# A minibinder against the CBM2 domain of alpha-L-arabinofuranosidase C

The starting design is a 94-residue minibinder that lays strands and loops against the CBM2 domain of alpha-L-arabinofuranosidase C from *Cellvibrio japonicus*. Nothing here has been assayed; all structures and effects on binding are computed predictions.

Target: ACTYTIDSEWSTGFTANITLKNDTGAAINNWNVNWQYSSNRMTSGWNANFSGTNPYNATNMSWNGSIAPGQSISFGLQGEKNGSTAERPTVTGAACNSA

Starting design: GYLDFTLSAKEIEEFKEALANGDITLEKGRDYIILTWNGKRAKFPADEPSVILKVSDDHRVKVIKFDHFGIVMLLDKNNEQVGQAAKVKYRYLN

Structure prediction before any mutation:
Amino acid sequence: ACTYTIDSEWSTGFTANITLKNDTGAAINNWNVNWQYSSNRMTSGWNANFSGTNPYNATNMSWNGSIAPGQSISFGLQGEKNGSTAERPTVTGAACNSA
Amino acid sequence: GYLDFTLSAKEIEEFKEALANGDITLEKGRDYIILTWNGKRAKFPADEPSVILKVSDDHRVKVIKFDHFGIVMLLDKNNEQVGQAAKVKYRYLN
């Protein structure tokens, strides 16, 4: 299961945390996830390799690519509201599937 | 101003571990923020949204400042993240 949580928010921007929980019985290796905003824009992030310009993509670093059954990893990002509210997009990818 | 926050090769490896465990301190005053680890201190203006501090020939430390916490990470000389970044709640100075 993948969760998008807003950590902090101000008039023009926000930070968010994305958590990938392995709800399956098998290890997840080398995760790859995506999300898309209606209006918000990502400006930077940490603990993942980021690409894309909406939709955005994140892939694991060398040290956080393995998620044992029942375990989670997280990475973070900052962005701009771009005249809207802080969004809570759905995060998609194979690691987000439940058992 | 900044203070010297120079890290040896051994200290770089220890700093990576400290970041992964959250064993570093950010202190927030009215006009400045202080990064502290292993008796070393770096002071920088509170009004800058981020700062990159050269800590050795091959590494930098980046601090991204938010209202209630900062993100601290180690970078290589190409400004690419090395190891895990830490989310560090501020200790507030009076």

The binder's Ile64, Phe66, Ile71 and Ala85 gather around the target's Trp46. Phe66 also reaches target Trp10, Thr15 and Gln78, while binder Phe69 rests on Thr15 and binder Lys87 forms a salt bridge with target Asp7. In a binder loop spanning positions 81 to 85, Gln81 and the Ala85 backbone hydrogen-bond to target Asn47, Gln81 meets target Met61, and Gln84 lies against target Trp63.

Each design mutates the best binder so far, called the working design, and is compared with it.

## The loop facing the target's Asn47 and Trp63

The model suggests that mutating glutamine 81 to glutamate and glutamine 84 to proline leaves affinity slightly higher than before. Glu81 keeps the hydrogen bond to the backbone of target Asn47, loses the one to its side chain, and trades target Met61 for Trp46 and Trp63. Pro84 still lies on Trp63 and may stiffen the loop. Both mutations enter the working design.

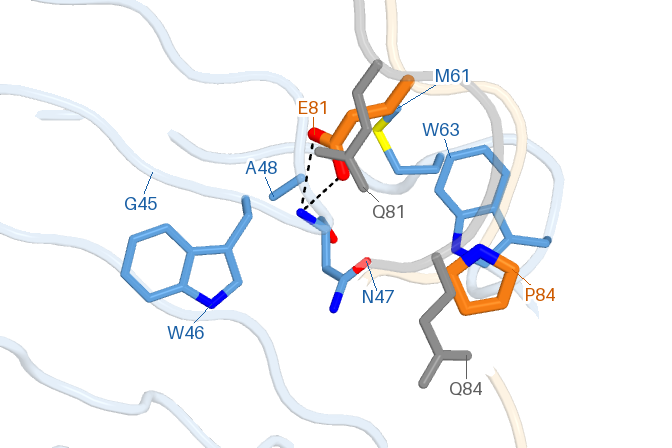
Glutamine 81 to glutamate and glutamine 84 to proline, with old side chains gray, new ones orange, and target residues including Trp46, Asn47 and Trp63 blue. Only one of the repeated predictions is pictured each time, with dashes for its possible hydrogen bonds; only those that persist from model to model count as bonds in the text.

Placed in the working design, valine 82 to isoleucine and proline 84 to phenylalanine seem strongly unfavorable to predicted binding. Val82 grazes target Trp63 and Pro84 rests on it, but the mutant cannot be placed reliably. The loop may lack room for the added bulk.

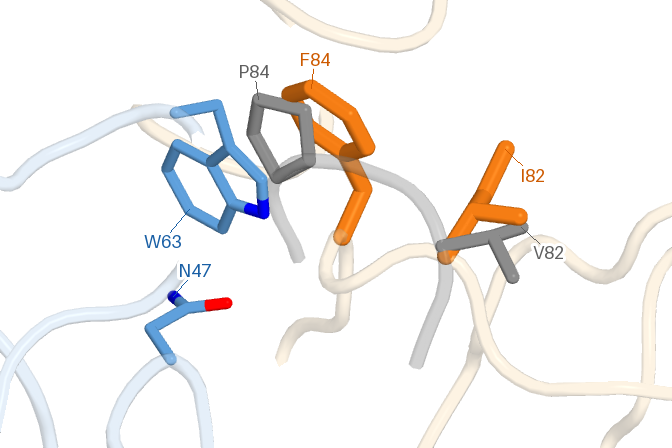
Proline 84 to phenylalanine and valine 82 to isoleucine, near target Asn47 and Trp63.

Glutamate 81 to tryptophan, valine 82 to methionine, glycine 83 to leucine and proline 84 to leucine: a large predicted impairment. No dependable pose emerges. Hydrophobic side chains now fill a loop that faces the target's polar Asn47, and Glu81 is no longer there to bond to it.

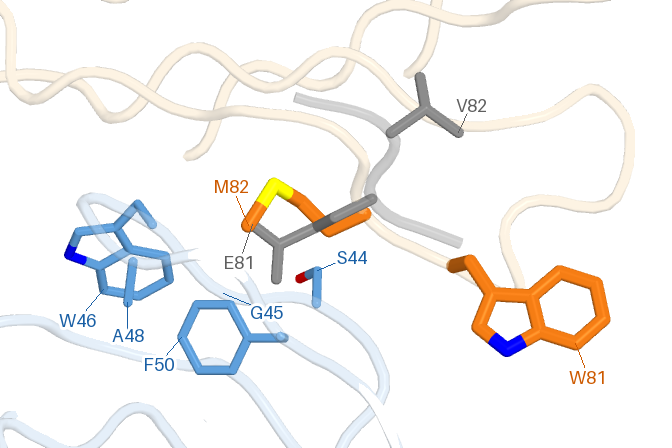
Valine 82 to methionine and glutamate 81 to tryptophan near target Trp46 and Phe50, with the old binder laid onto the new pose.

The model suggests that lysine 43 to arginine, glutamate 81 to glutamine, glycine 83 to alanine and proline 84 to glycine together lower affinity. Gln81 regains the bond to the side chain of target Asn47, but Ala83 and Gly84 only brush the target, and Arg43 makes no lasting contact. Binder Met73 gains target Trp46 as Phe69 leaves target Thr15. Glycine plausibly loosens the loop while giving up proline's packing.

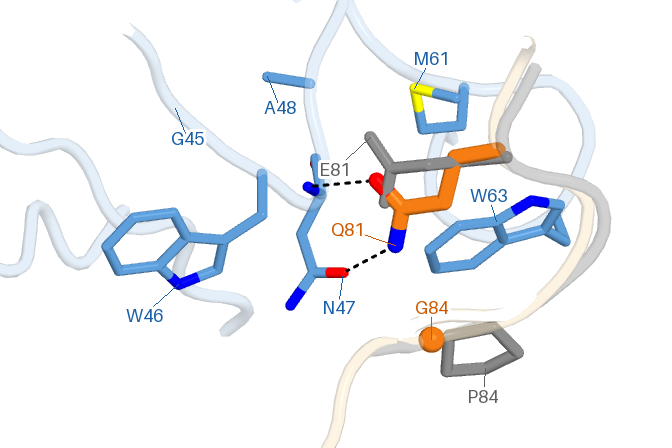
Glutamate 81 to glutamine and proline 84 to glycine, near target Trp46, Asn47 and Trp63.

It seems that histidine 68 to lysine, glutamate 81 to glutamine, glycine 83 to alanine and proline 84 to glutamine are jointly favorable to predicted binding. Gln81 bonds to both backbone and side chain of target Asn47 and lies against Met61 and Trp63. Gln84 adds a hydrogen bond to its packing on Trp63, whose indole NH is a natural partner for an amide. Ala83 stays peripheral, and Lys68, in another loop, has no steady partner.

This becomes the working design. The preceding design shares Gln81 and Ala83, which points to Gln84 as the useful difference, although positions 43 and 68 differ too.

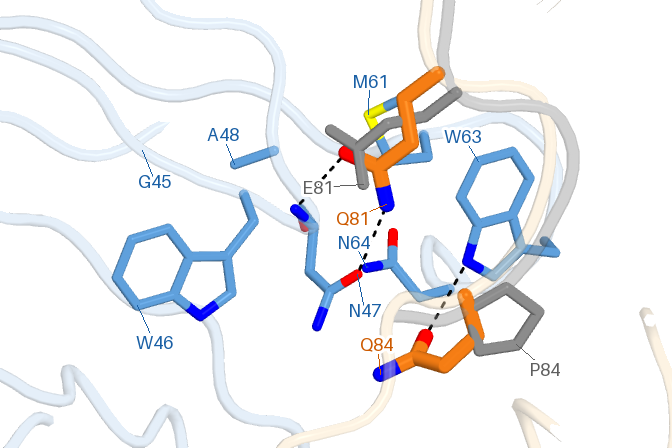
Glutamate 81 to glutamine and proline 84 to glutamine, near target Asn47, Met61 and Trp63.

Phenylalanine 69 to leucine with glutamine 84 to valine: a severe computed impairment. The model finds no convincing arrangement. The mutations remove a strand's aromatic ring from target Asp7 and Thr15, and an amide from target Trp63 whose hydrogen bond valine cannot replace.

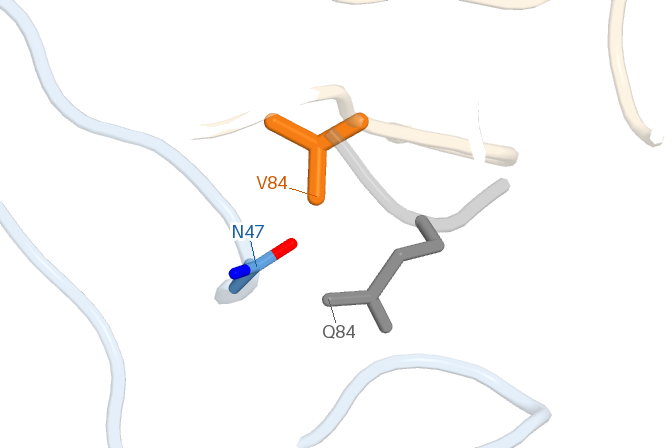
Glutamine 84 to valine near target Asn47, with the old binder laid onto the new pose.

According to the model, valine 82 to methionine and alanine 83 to tryptophan leave affinity lower than before. Both positions, previously marginal, engage target Trp63: Met82 through a backbone hydrogen bond, Trp83 through packing. Yet Gln81 loses its contact with that ring and Gln84 its bond, so the new interactions appear to displace better ones.

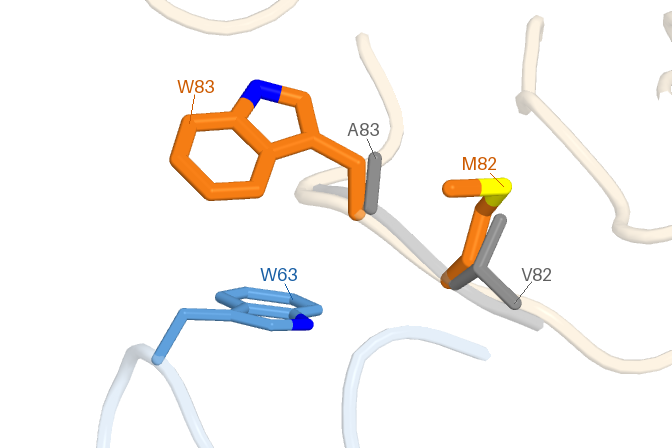
Alanine 83 to tryptophan and valine 82 to methionine, beside target Trp63.

## The binder's strands and neighboring loops

Glutamate 17 to lysine, isoleucine 64 to leucine, asparagine 79 to leucine and glutamine 84 to aspartate appear highly unfavorable to modelled binding. The pose becomes uncertain. Of the original residues, only Ile64, on target Trp46, and Gln84, on target Trp63, make steady contacts. A short, charged aspartate may suit the indole poorly, but its effect is not isolated.

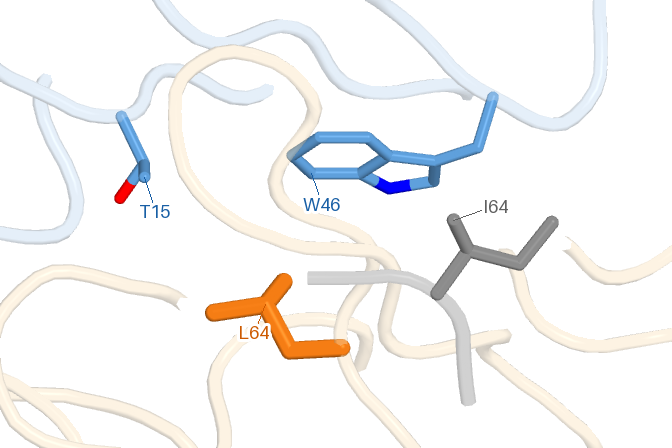
Isoleucine 64 to leucine near target Thr15 and Trp46, with the old binder laid onto the new pose.

For phenylalanine 69 to tyrosine with alanine 83 to methionine, the prediction is a large impairment. Tyr69 stays on target Asp7 and exchanges packing on Thr15 for a hydrogen bond, while Met83 remains marginal. Gln84 gives up its bond to target Trp63 for contacts with target Asn47 and the Ser74 backbone. New hydrogen bonds need not help, since polar groups must shed water to form them.

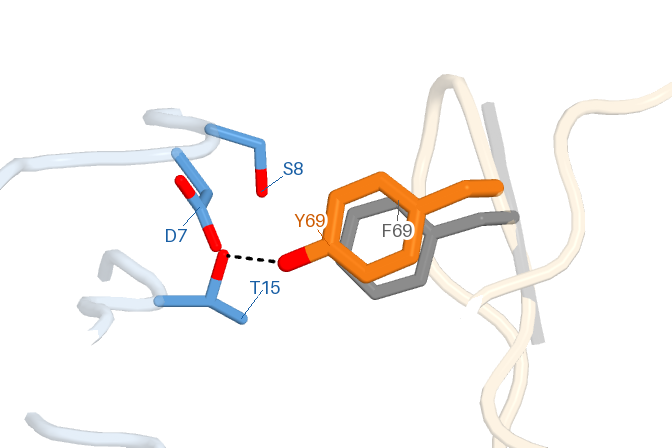
Phenylalanine 69 to tyrosine, near target Asp7, Ser8 and Thr15.

The model suggests that valine 82 to isoleucine and alanine 85 to histidine leave affinity far lower. No trustworthy pose remains. Ala85 lies close enough for its backbone to bond to target Asn47, so an imidazole may crowd the site, though Ile82 could also contribute.

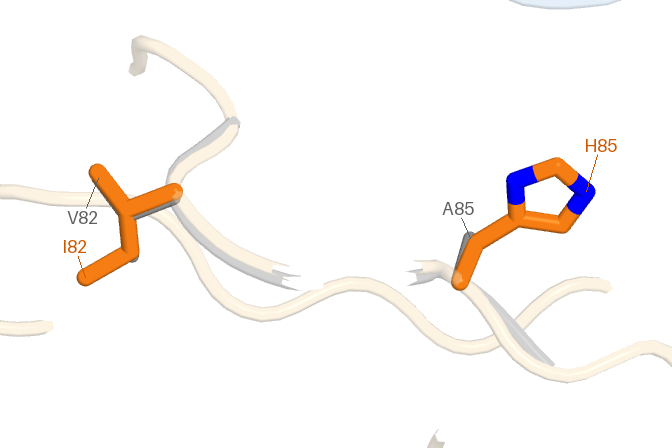
Alanine 85 to histidine and valine 82 to isoleucine, with the old binder laid onto the new pose and no target residue close enough to draw.

Alanine 83 to methionine with alanine 85 to threonine seems very unfavorable to predicted binding. Met83 only skims the target. Thr85 keeps the backbone bond to target Asn47, adds another bond to it and touches Trp46. However, Phe66 loses target Trp10, and Gln84 switches its bonding from target Trp63 to Ser74, suggesting that a local gain shifts the wider interface.

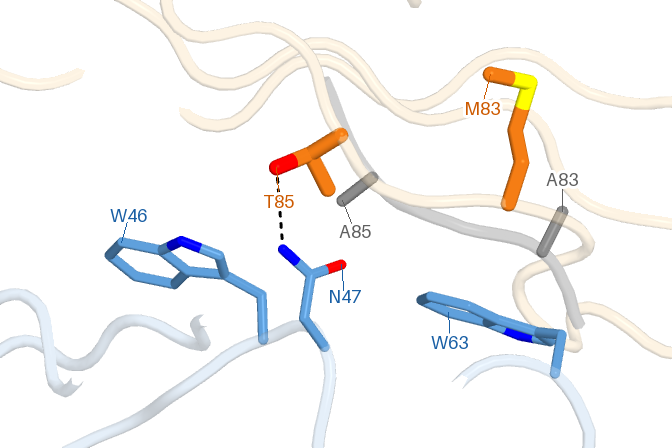
Alanine 85 to threonine and alanine 83 to methionine, near target Trp46, Asn47 and Trp63.

Isoleucine 71 to alanine with glutamine 84 to asparagine: a large expected impairment. The binder has no well-defined placement. Both side chains shorten, probably leaving a gap between strand position 71 and target Trp46 and pulling the amide back from target Trp63.

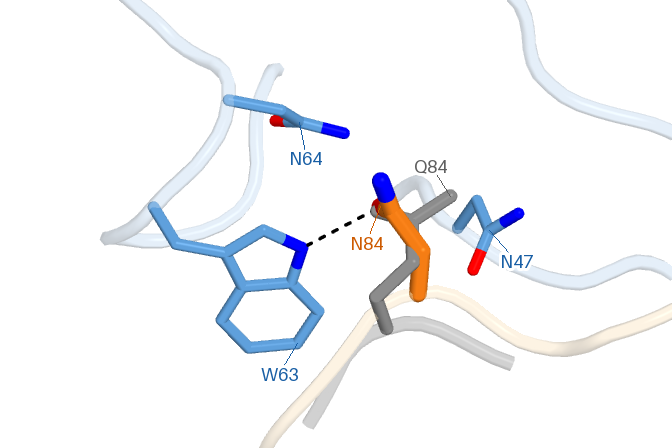
Glutamine 84 to asparagine, near target Asn47, Trp63 and Asn64.

The model puts affinity lower after threonine 36 to serine and glutamine 84 to serine. Strand position 36 has no stable target contact either way. Ser84 still touches target Trp63 but seems too short for the hydrogen bond, and Gln81 also slips off that ring.

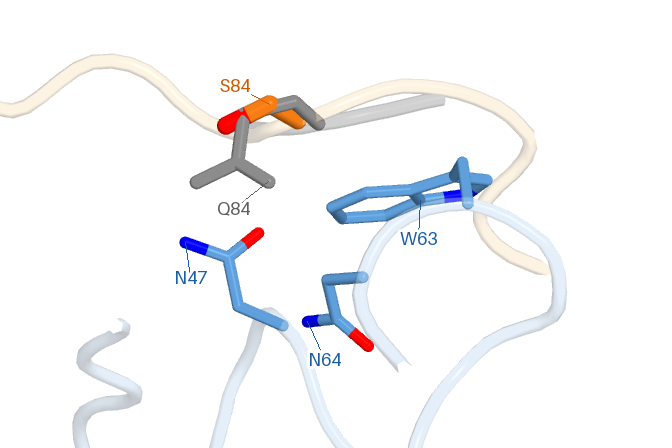
Glutamine 84 to serine, near target Asn47, Trp63 and Asn64.

## Around the target's Trp46

It seems that phenylalanine 66 to leucine and glutamine 84 to proline are sharply unfavorable to computed binding. From its loop, Leu66 retains target Trp46 and Gln78 but loses Trp10 and Thr15, and the Lys87 salt bridge disappears. Pro84 meets target Trp63 without a hydrogen bond. Because proline is tolerated in an earlier working design, suspicion falls mainly on losing the broad phenyl ring.

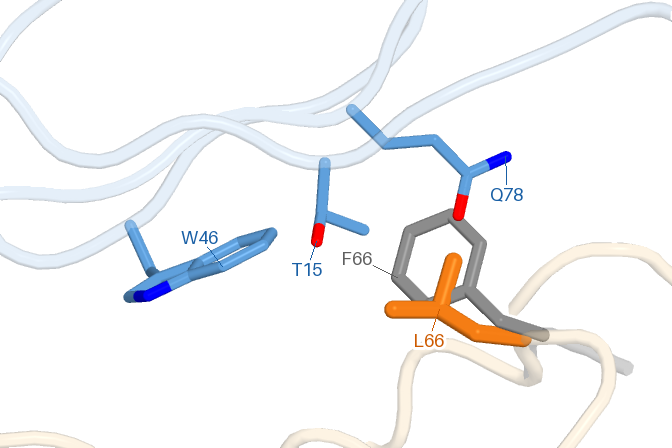
Phenylalanine 66 to leucine near target Thr15, Trp46 and Gln78, with the old binder laid onto the new pose.

Leucine 26 to isoleucine with isoleucine 64 to leucine: a slight predicted improvement. Both sit in strands, but only position 64 contacts the target steadily, lying on Trp46 before and after. Leucine branches farther from the backbone and may fit the indole better, although the contacts do not settle this. Both mutations join the working design.

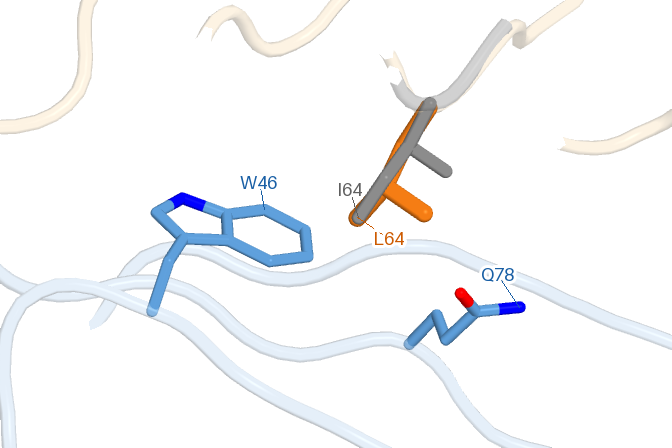
Isoleucine 64 to leucine, near target Trp46 and Gln78.

## The scaffold and the flanks of the interface

The model suggests that leucine 3 to tyrosine, glutamate 17 to lysine, aspartate 47 to lysine and leucine 53 to isoleucine leave affinity about where it was. None of these binder positions holds a target contact. Phe69 loses target Asp7 and Met73 loses target Trp46 at little apparent cost. The mutations are not kept.

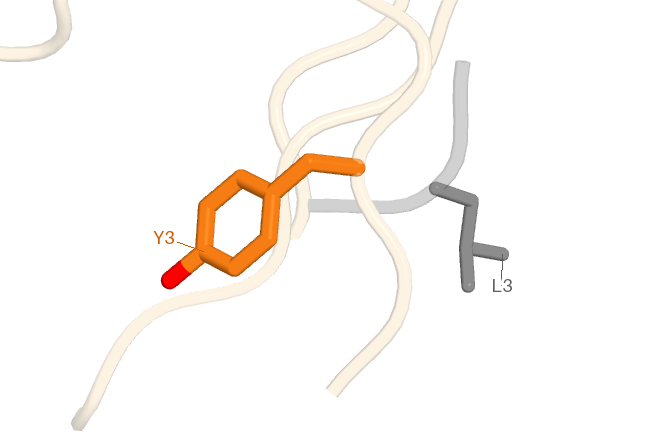
Leucine 3 to tyrosine, with no target residue close enough to draw.

In the working design, glutamine 84 to valine and alanine 85 to serine appear strongly unfavorable to predicted binding. The model cannot settle on a pose. Valine lacks the amide that bonds to target Trp63, and serine puts a hydroxyl where alanine's methyl meets target Trp46.

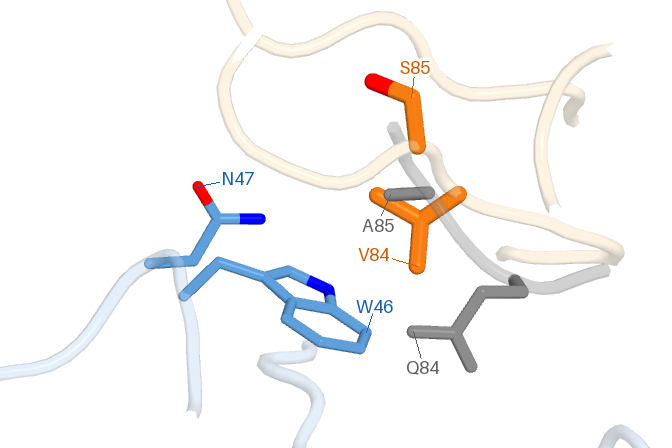
Glutamine 84 to valine and alanine 85 to serine near target Trp46 and Asn47, with the old binder laid onto the new pose.

Aspartate 67 to asparagine with phenylalanine 69 to threonine: a major predicted impairment. Loop position 67 moves from grazing target Ser8 to grazing Glu9 and Trp10. Thr69 loses the phenyl ring's contacts with target Asp7, Ser8 and Thr15. Across the interface, target Trp63 loses its Gln81 packing and Gln84 bond.

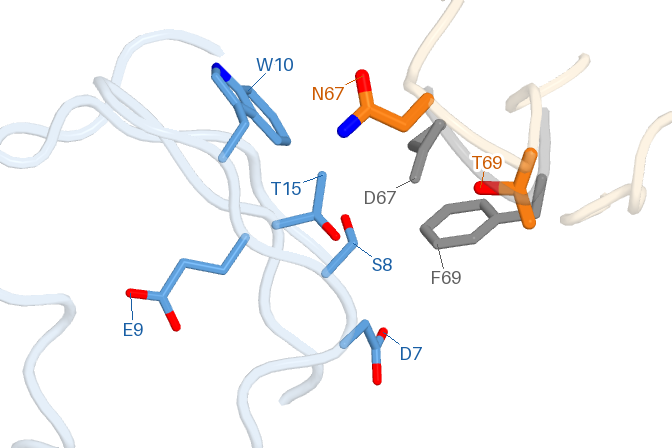
Phenylalanine 69 to threonine and aspartate 67 to asparagine, near target Asp7, Ser8, Trp10 and Thr15.

The model suggests that phenylalanine 69 to serine and alanine 83 to methionine leave affinity roughly unchanged. Ser69 loses the ring's contacts, Met83 stays marginal, and Gln84 loses its bond to target Trp63. New contacts may compensate: Leu64 with target Ser44, Asp67 with target Trp10, and the Gln81 backbone with Trp63. Phe69 thus looks replaceable here, though the contacts do not fully explain the contrast with threonine and tyrosine. The working design stands.

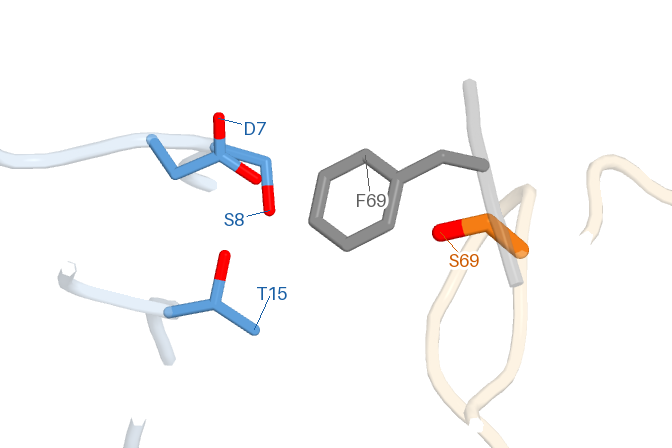
Phenylalanine 69 to serine, near target Asp7, Ser8 and Thr15.

## The whole interface

The best design is the one that introduces Ile26 and Leu64. It also carries Lys68 and Ala83, with the original glutamines restored at 81 and 84. Its modelled interface is confident, and it is predicted to bind far better than the start.

Final design: GYLDFTLSAKEIEEFKEALANGDITIEKGRDYIILTWNGKRAKFPADEPSVILKVSDDHRVKVLKFDKFGIVMLLDKNNEQVAQAAKVKYRYLN

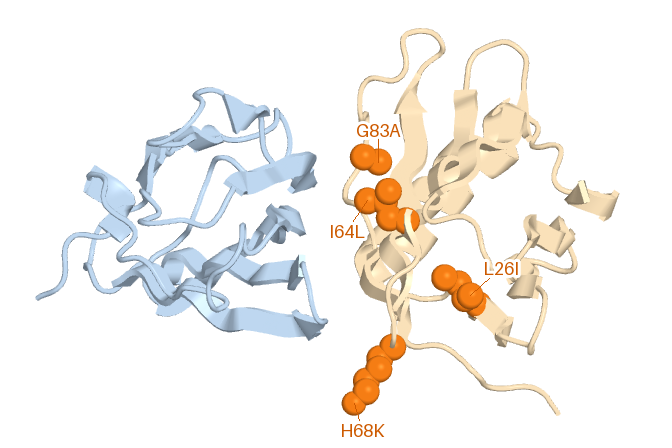
The final complex, with the target pale blue, the binder pale orange and side chains that differ from the start as orange spheres.

The predictions favor a hydrophobic cradle for the target's Trp46, built from the binder's Leu64, Phe66, Ile71, Met73 and a small Ala85. They prefer an aromatic ring at 66 that also reaches target Trp10 and Thr15. On one flank, the best design keeps Phe69 and the Lys87 salt bridge at target Asp7, although serine at 69 is tolerated alongside Met83, and position 87 is never varied.

On the other flank, the predictions favor a long polar side chain at 81 bonding to target Asn47, valine at 82, alanine at 83, and a glutamine at 84 that reaches target Trp63. They generally disfavor designs that load this loop with bulky hydrophobic residues, enlarge Ala85, or shorten Phe66, Ile71 or Gln84. Since the mutations come in combinations, these preferences are inferences, but added contacts repeatedly bring no predicted gain when they displace existing ones.